Designing a minibinder for a bacterial reactive intermediate/imine deaminase

A phenylalanine near the start of this deaminase's chain marks the binding site, alongside a proline, a lysine and an arginine in the same loop. An 87-residue minibinder lays its sheet against them. All structures and binding outcomes here are model predictions, and experiments might show something different.

Target sequence: MTKSVFTPKAPRAVGPYSQAVLAGNMLFISGQLPFVPITGELISGDFQRAAEQVIKNISAILQEAGMELSNIVQTRVYLKKLKNFEVFNDIYSRYFQEPYPARAVIEISDLPKNADLEIEAVACKYE

Starting binder: GLRRAFDRLFERVKSYIVSYESFARVNQLVLIIRVASGKIVAFVVEENDGRIRFRVFIYDEYGEFLSEASEYSLDRIVELFEEALRQ

This is the structural model for those sequences.
């Protein structure tokens, strides 16, 4: 049985998708952009603030599903500019610890609203 | 049930509302309001295991999260909402 997840503490889905879907003990989190929850304002021009907002949005979705960042088993990171990879790693390392999620980081040509990054994640709930 | 609880919540808080939007989800009704101070408040009315639960999320005028609460009592959630507005 699958269940869609919603929290006002993360940006509302603005199309035919859910913030996340819980399928059994696996949580599939839609790609998060650096939107401020509730107001929908995009954080741009400050890569650190944008990355932190994306991680906050993911964390809020996890909390709604009874999980935390340590439950993440996979991330996919989409950077508009790969030059931000080192800064991204610094920020990312503050929020994750061993065992780290499986990860891919790629540069892409464009993101919705010209966002600086997007992260999608998969989490697994332990007993 | 769920619609009735939402309508009762709306009636209890409508005097604070400057603007609002609402929408439905499976087993949830969401009300987002702006109040006179500029704060933004999201209410989630949801059905869990046959019970109605009220959740409130308080944000400042810039959208920064301030606090949240969850109660099964409409009176209690309104009280907590009103307390949060005074801060």
């Amino acid at each position: 049985m699958t269940k869609s997840v919603f929290t006002p503490k993360a940006p509302r889905a603005v199309g035919p998708y859910s913030q996340a879907v819980l399928a059994g003990n696996m949580l599939f989190i839609s790609g998060q952009l650096p939107f401020v929850p509730i107001t929908g304002e995009l954080i741009s021009g400050d890569f650190q603030r944008a990355a932190e907002q994306v991680i906050k949005n993911i964390s809020a979705i996890l909390q709604e599903a009874g999980m935390e960042l340590s439950n993440i088993v996979q991330t996919r990171v989409y950077l508009k500019k790969l030059k931000n990879f080192e800064v991204f790693n610094d920020i990312y390392s503050r929020y994750f610890q061993e065992p780290y999620p499986a990860r891919a980081v790629i540069e892409i040509s464009d993101l919705p609203k010209n966002a600086d990054l997007e992260i999608e994640a998969v989490a697994c709930k332990y007993e | 049930g769920l619609r009735r609880a939402f309508d009762r919540l709306f009636e209890r808080v409508k005097s604070y509302i400057v603007s609002y939007e609402s929408f439905a989800r499976v087993n949830q009704l969401v009300l987002i309001i702006r109040v006179a101070s500029g704060k933004i408040v999201a209410f989630v009315v949801e059905e869990n295991d046959g019970r109605i639960r009220f959740r409130v999320f308080i944000y400042d005028e810039y959208g920064e999260f301030l606090s949240e609460a969850s109660e099964y009592s409409l009176d209690r959630i309104v009280e907590l909402f009103e307390e949060a507005l005074r801060q």

Each mutant is built from the best design so far, the incumbent, and compared with it. Replacements are always in the binder.

Problem. V18L alters a first-strand residue with no steady target contact. True or false: the mutant is predicted to bind less tightly than the incumbent.

Solution. False; predicted binding is roughly equal, and V18 stays. Leucine makes no steady contact either.

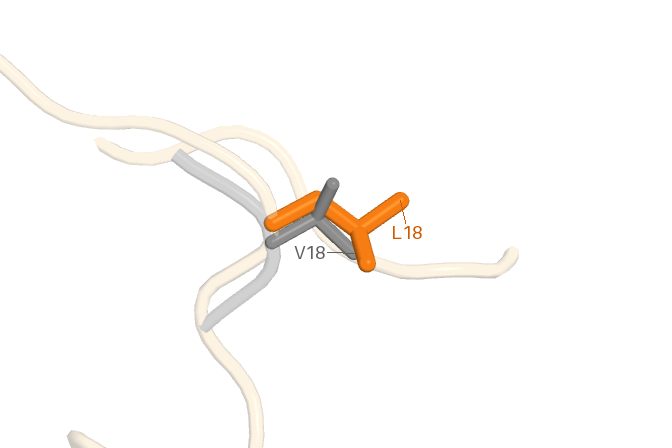
V18L, with no target residue close enough to draw; close-ups show old side chains gray, new ones orange and target residues blue. Throughout, dashed lines are the polar contacts of just the one model drawn; the description keeps to bonds found in a majority of the models.

Problem. V44I, F57H, Y62F and F65A come together. V44 and F57 rest on target P8, F57 and F65 on target K9, and Y62 grazes target V36 and T39. Would predicted binding be weaker or stronger?

Solution. Far weaker, with no reliable binding arrangement. Losing the phenylalanines around target P8 and K9 is a plausible cause, though no replacement is isolated.

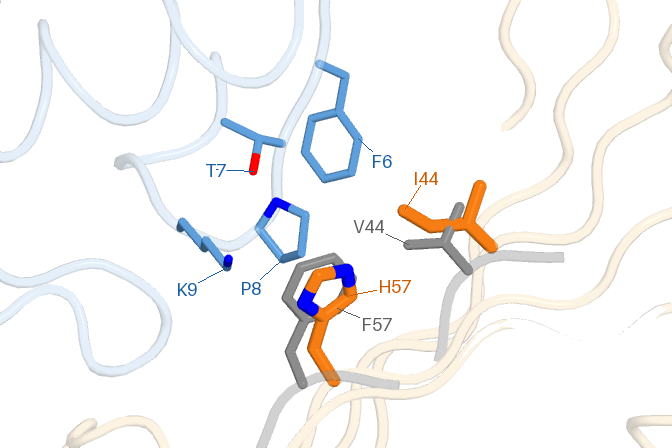
F57H and V44I with target F6, T7, P8 and K9.

Problem. R25E reverses a first-strand charge. R25 hydrogen-bonds to target S4 and lies against target F6. Can you tell whether this damages the interface?

Solution. Predicted binding benefits, and this mutant becomes the incumbent. E25 keeps the F6 contact but loses the hydrogen bond, so contacts do not explain the gain. A negative charge may suit a target loop carrying K9 and R12.

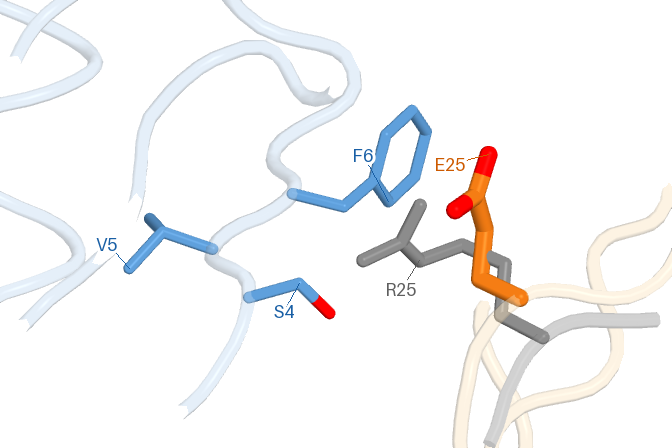
R25E with target S4, V5 and F6.

Problem. E25F puts an aromatic ring where glutamate meets target F6. True or false: the model expects looser binding.

Solution. True, much looser. F25 still touches F6, but the ring apparently cannot make up for the lost carboxylate.

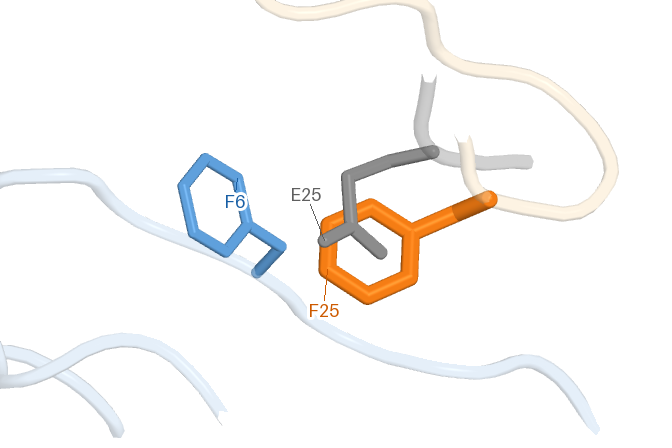
E25F with target F6.

Problem. Consider A42P, F57L, Y59W and Y62F. A42 touches target P8, F57 touches P8 and K9, and Y62 brushes target T39. Y59 hydrogen-bonds to target P8's backbone and leans on target I38. Is weaker or stronger binding expected?

Solution. Weaker, most likely. P42 adds target I38, L57 keeps its partners, and F62 has no steady contact. W59 meets target K9, P37 and I38 without the hydrogen bond, while binder I32 loses I38. The reshuffled packing may fit less well.

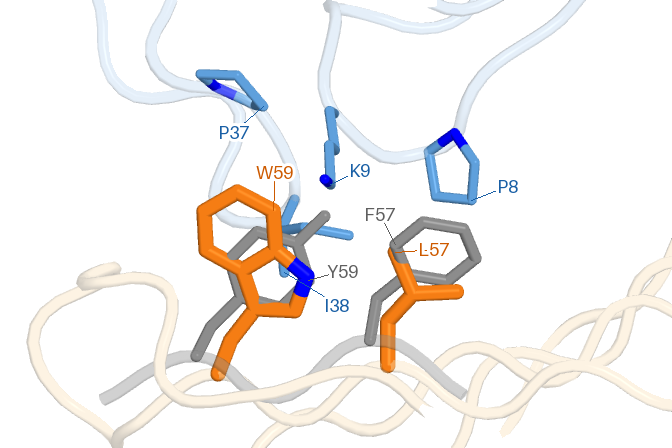
Y59W and F57L with target P8, K9, P37 and I38.

Problem. V26L, I32P, A42D and R55Y are combined. V26 skims target S4, I32 contacts target I38, A42 contacts target P8, and R55 forms a salt bridge with target E64. Does the interface suffer?

Solution. Yes, predicted binding suffers badly, and the model cannot place the binder with confidence. A proline within a strand, a charge against target P8 or the lost bridge could each contribute.

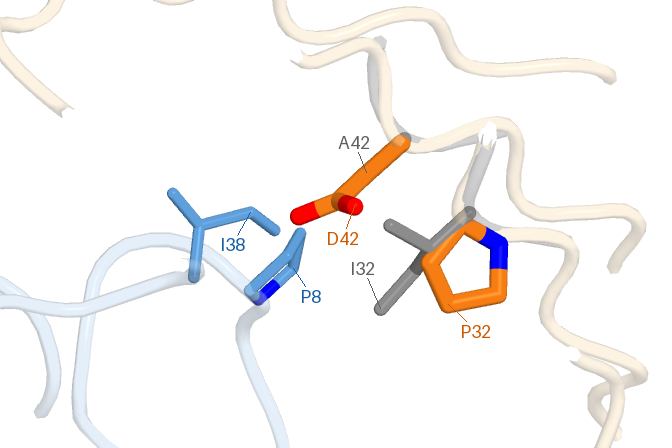
A42D and I32P, laid onto the incumbent's pose, with target P8 and I38.

Problem. Take E21D, E25L, Y62H and G63K. E21 forms a salt bridge with target R12, and E25 touches target F6. Y62 just reaches target T39, while G63 skirts target V36 through T39. True or false: computed binding weakens.

Solution. True, by a wide margin. D21 keeps the bridge, L25 keeps F6, K63 settles against T39 and H62 has no steady contact. Losing E25 is a suspect, given E25F, but is not isolated here.

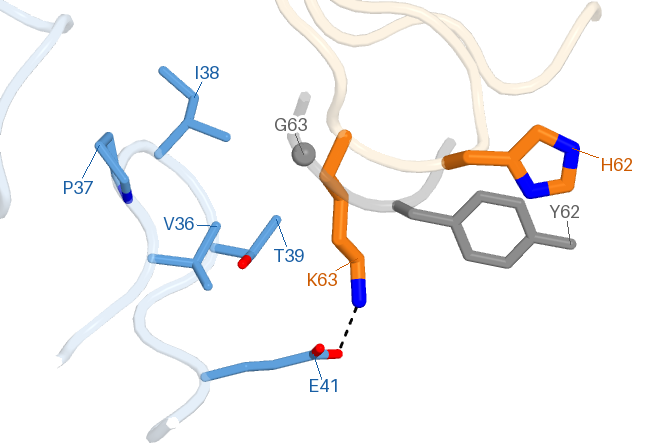
G63K and Y62H with target V36, P37, I38, T39 and E41.

Problem. F23I, F57V, F65W and E68G arrive together. F23 lies against target F6 and R12, F57 against target P8 and K9, and F65 against K9, with which E68 forms a salt bridge. Weaker or stronger?

Solution. Far weaker in the prediction, which finds no dependable placement. Changing so much of the surface that cradles the target loop probably spoils the fit.

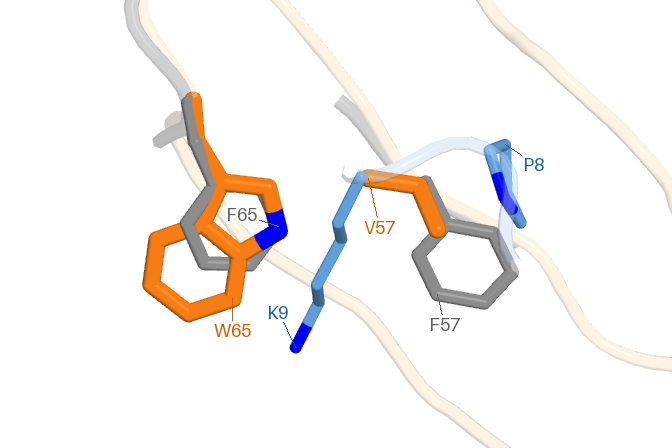
F57V and F65W with target P8 and K9.

Problem. S15G changes the helix, S22T and A69S change strands, and V26P changes a loop. Only V26 reaches the target, lightly, at S4. Do these replacements harm the interface?

Solution. No, predicted binding improves, and all four enter the incumbent. P26 still grazes S4 and the others make no steady contact. The gain might come from the binder's own shape, perhaps a stiffer loop, but no single replacement can be credited.

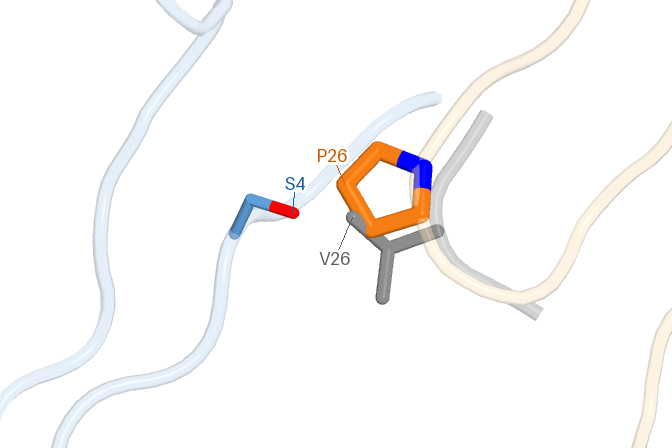
V26P with target S4.

Problem. R55Q neutralizes the fourth-strand arginine paired with target E64. True or false: the mutant is expected to bind less tightly.

Solution. True, and R55 stays. Q55 has no steady contact, suggesting that the salt bridge to the target's helix is useful.

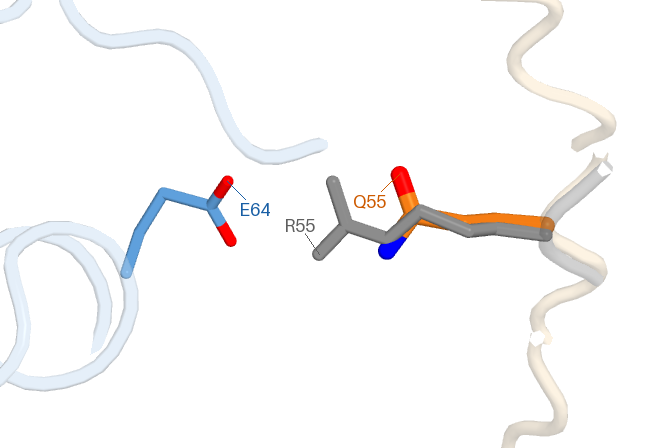
R55Q with target E64.

Problem. F65Y adds a hydroxyl to the loop ring resting on target K9. Would binding be weaker or stronger?

Solution. Probably neither; the predictions are about level, and F65 remains. Y65 rests on K9 too, so either ring seems to suit the lysine's hydrocarbon stem.

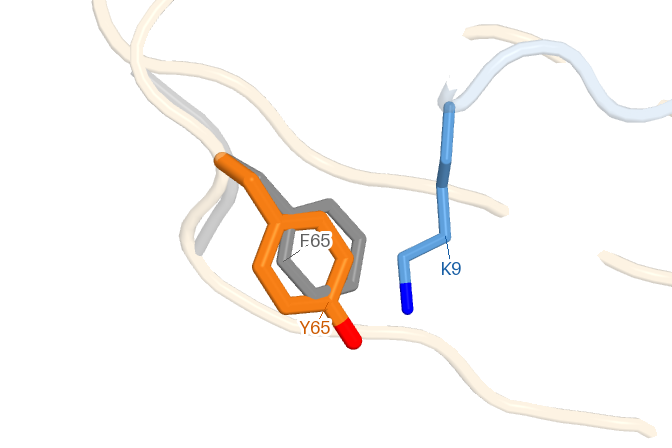
F65Y with target K9.

Problem. E25W sets tryptophan in place of the glutamate touching target F6. Does it damage the interface?

Solution. Yes, modelled binding drops sharply. W25 keeps F6 and also reaches target A13. As with E25F, hydrophobic surface appears a poor exchange for the charge.

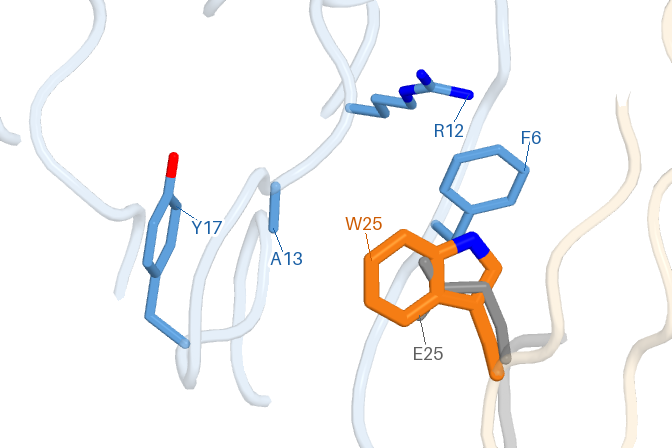
E25W with target F6, R12, A13 and Y17.

Problem. E21Q, F23Q, E25M and F65Y alter residues that respectively bridge to target R12, cover target F6 and R12, touch F6, and touch target K9. True or false: predicted binding falls.

Solution. True, it falls a long way. Q21 and Q23 hydrogen-bond to R12, but the salt bridge and the ring contact from F23 to target F6 are gone. M25 and Y65 keep their partners. F65Y alone is neutral, so the first-strand replacements are likelier causes.

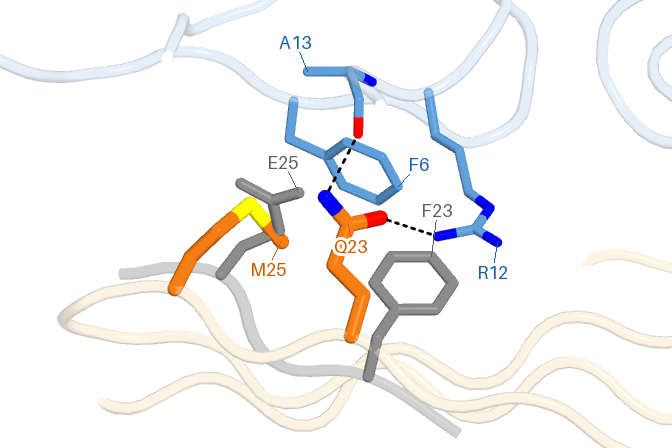
F23Q and E25M with target F6, R12 and A13.

Problem. Y59P replaces the fourth-strand tyrosine that hydrogen-bonds to target P8's backbone and contacts target I38. Would the model favor weaker or stronger binding?

Solution. Much weaker. P59 has no steady contact, and binder F65 and E68 lose target K9. Binder L66 picks up target K9 and I38, and binder I40 reaches target T39. Proline probably distorts the strand as well as removing the ring.

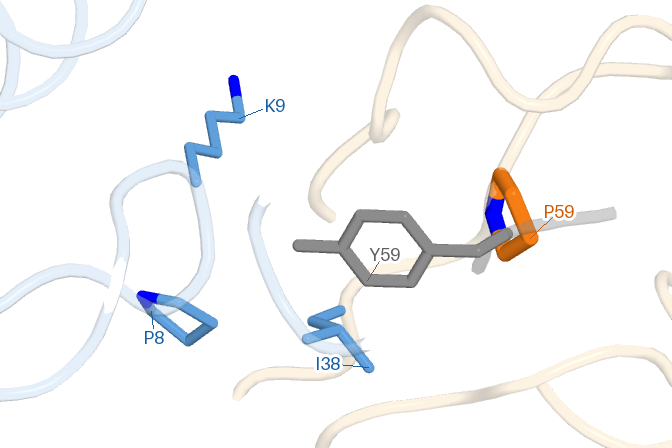
Y59P with target P8, K9 and I38.

Problem. Y59F removes only the hydroxyl from that tyrosine, which links target P8 and I38. Can you say whether the interface is harmed?

Solution. It is predicted to benefit, giving a new incumbent. F59 loses the hydrogen bond but sits against both P8 and I38. A wholly nonpolar ring probably suits these nonpolar neighbors better.

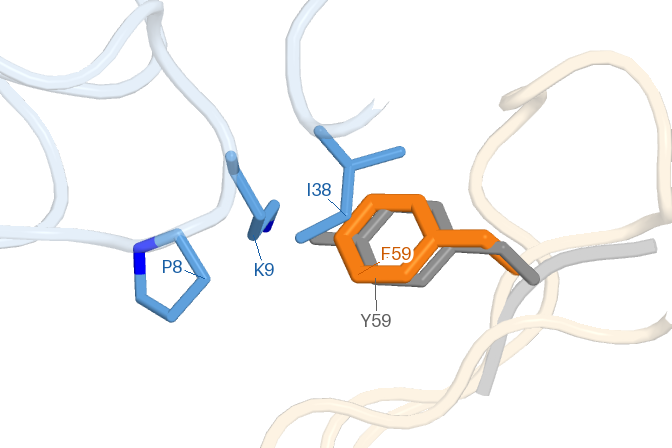
Y59F with target P8, K9 and I38.

Problem. E68D shortens the fifth-strand acid paired with target K9. True or false: the computed grip loosens.

Solution. False; it is about the same, and E68 stays. D68 makes no steady contact, so this salt bridge seems to contribute little.

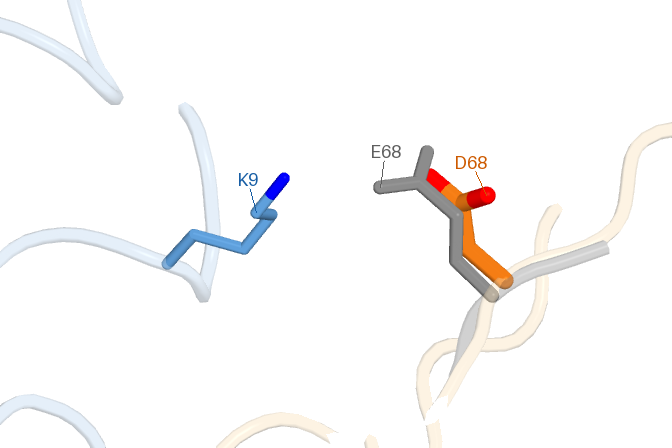
E68D with target K9.

Problem. Consider E21A, I40V, R55G and Y62H. E21 and R55 form salt bridges with target R12 and E64, I40 contacts target I38, and Y62 brushes target V36 and T39. Weaker or stronger?

Solution. Weaker, according to the model. The bridges vanish, V40 keeps target I38 while binder I32 loses it, and H62 grazes T39. Losing R55 may be enough to explain this, given R55Q.

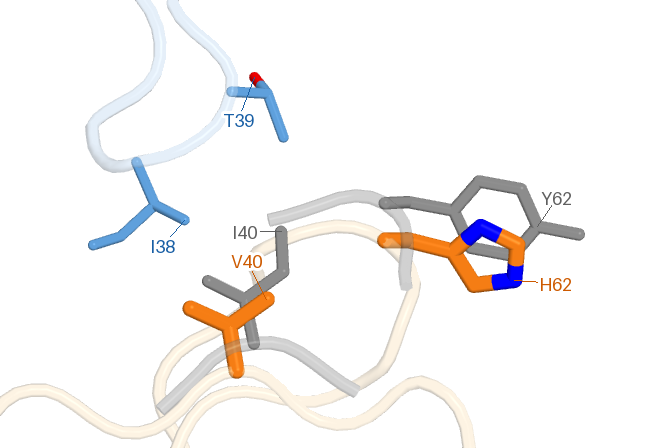
I40V and Y62H with target I38 and T39.

The best design carries S15G, S22T, R25E, V26P, Y59F and A69S. It is predicted to bind far better than the start, with a confidently modelled interface.

Final binder: GLRRAFDRLFERVKGYIVSYETFAEPNQLVLIIRVASGKIVAFVVEENDGRIRFRVFIFDEYGEFLSESSEYSLDRIVELFEEALRQ

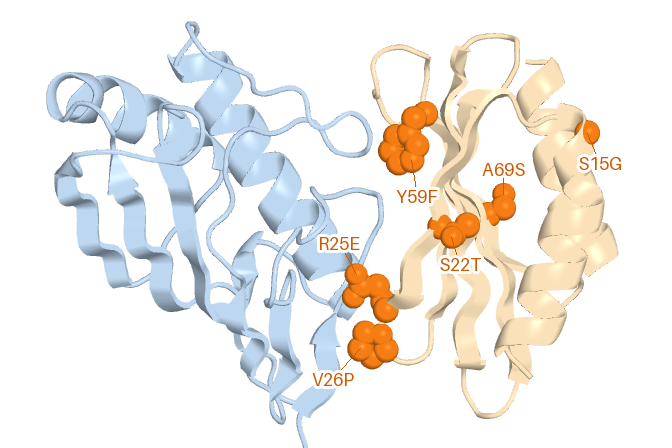
The final complex, target pale blue and binder pale orange, with side chains that differ from the start as orange spheres.

The predictions favor a nonpolar sheet surface with charges around it. Binder F23 and V30 cover target F6; binder A42, V44, F57 and F59 surround target P8; and binder I32, I40 and F59 meet target I38. Of these, only position 59 is tested alone, and it prefers phenylalanine. Binder position 65 accepts phenylalanine or tyrosine against target K9.

Among the charges, the model favors glutamate at binder position 25 and arginine at 55, opposite target E64. Binder E21 pairs with target R12, though its value is never isolated, while E68's bridge to target K9 appears dispensable. The predictions argue against large hydrophobic residues at binder position 25, proline at 59, and stripping several aromatic rings from around the target loop at once.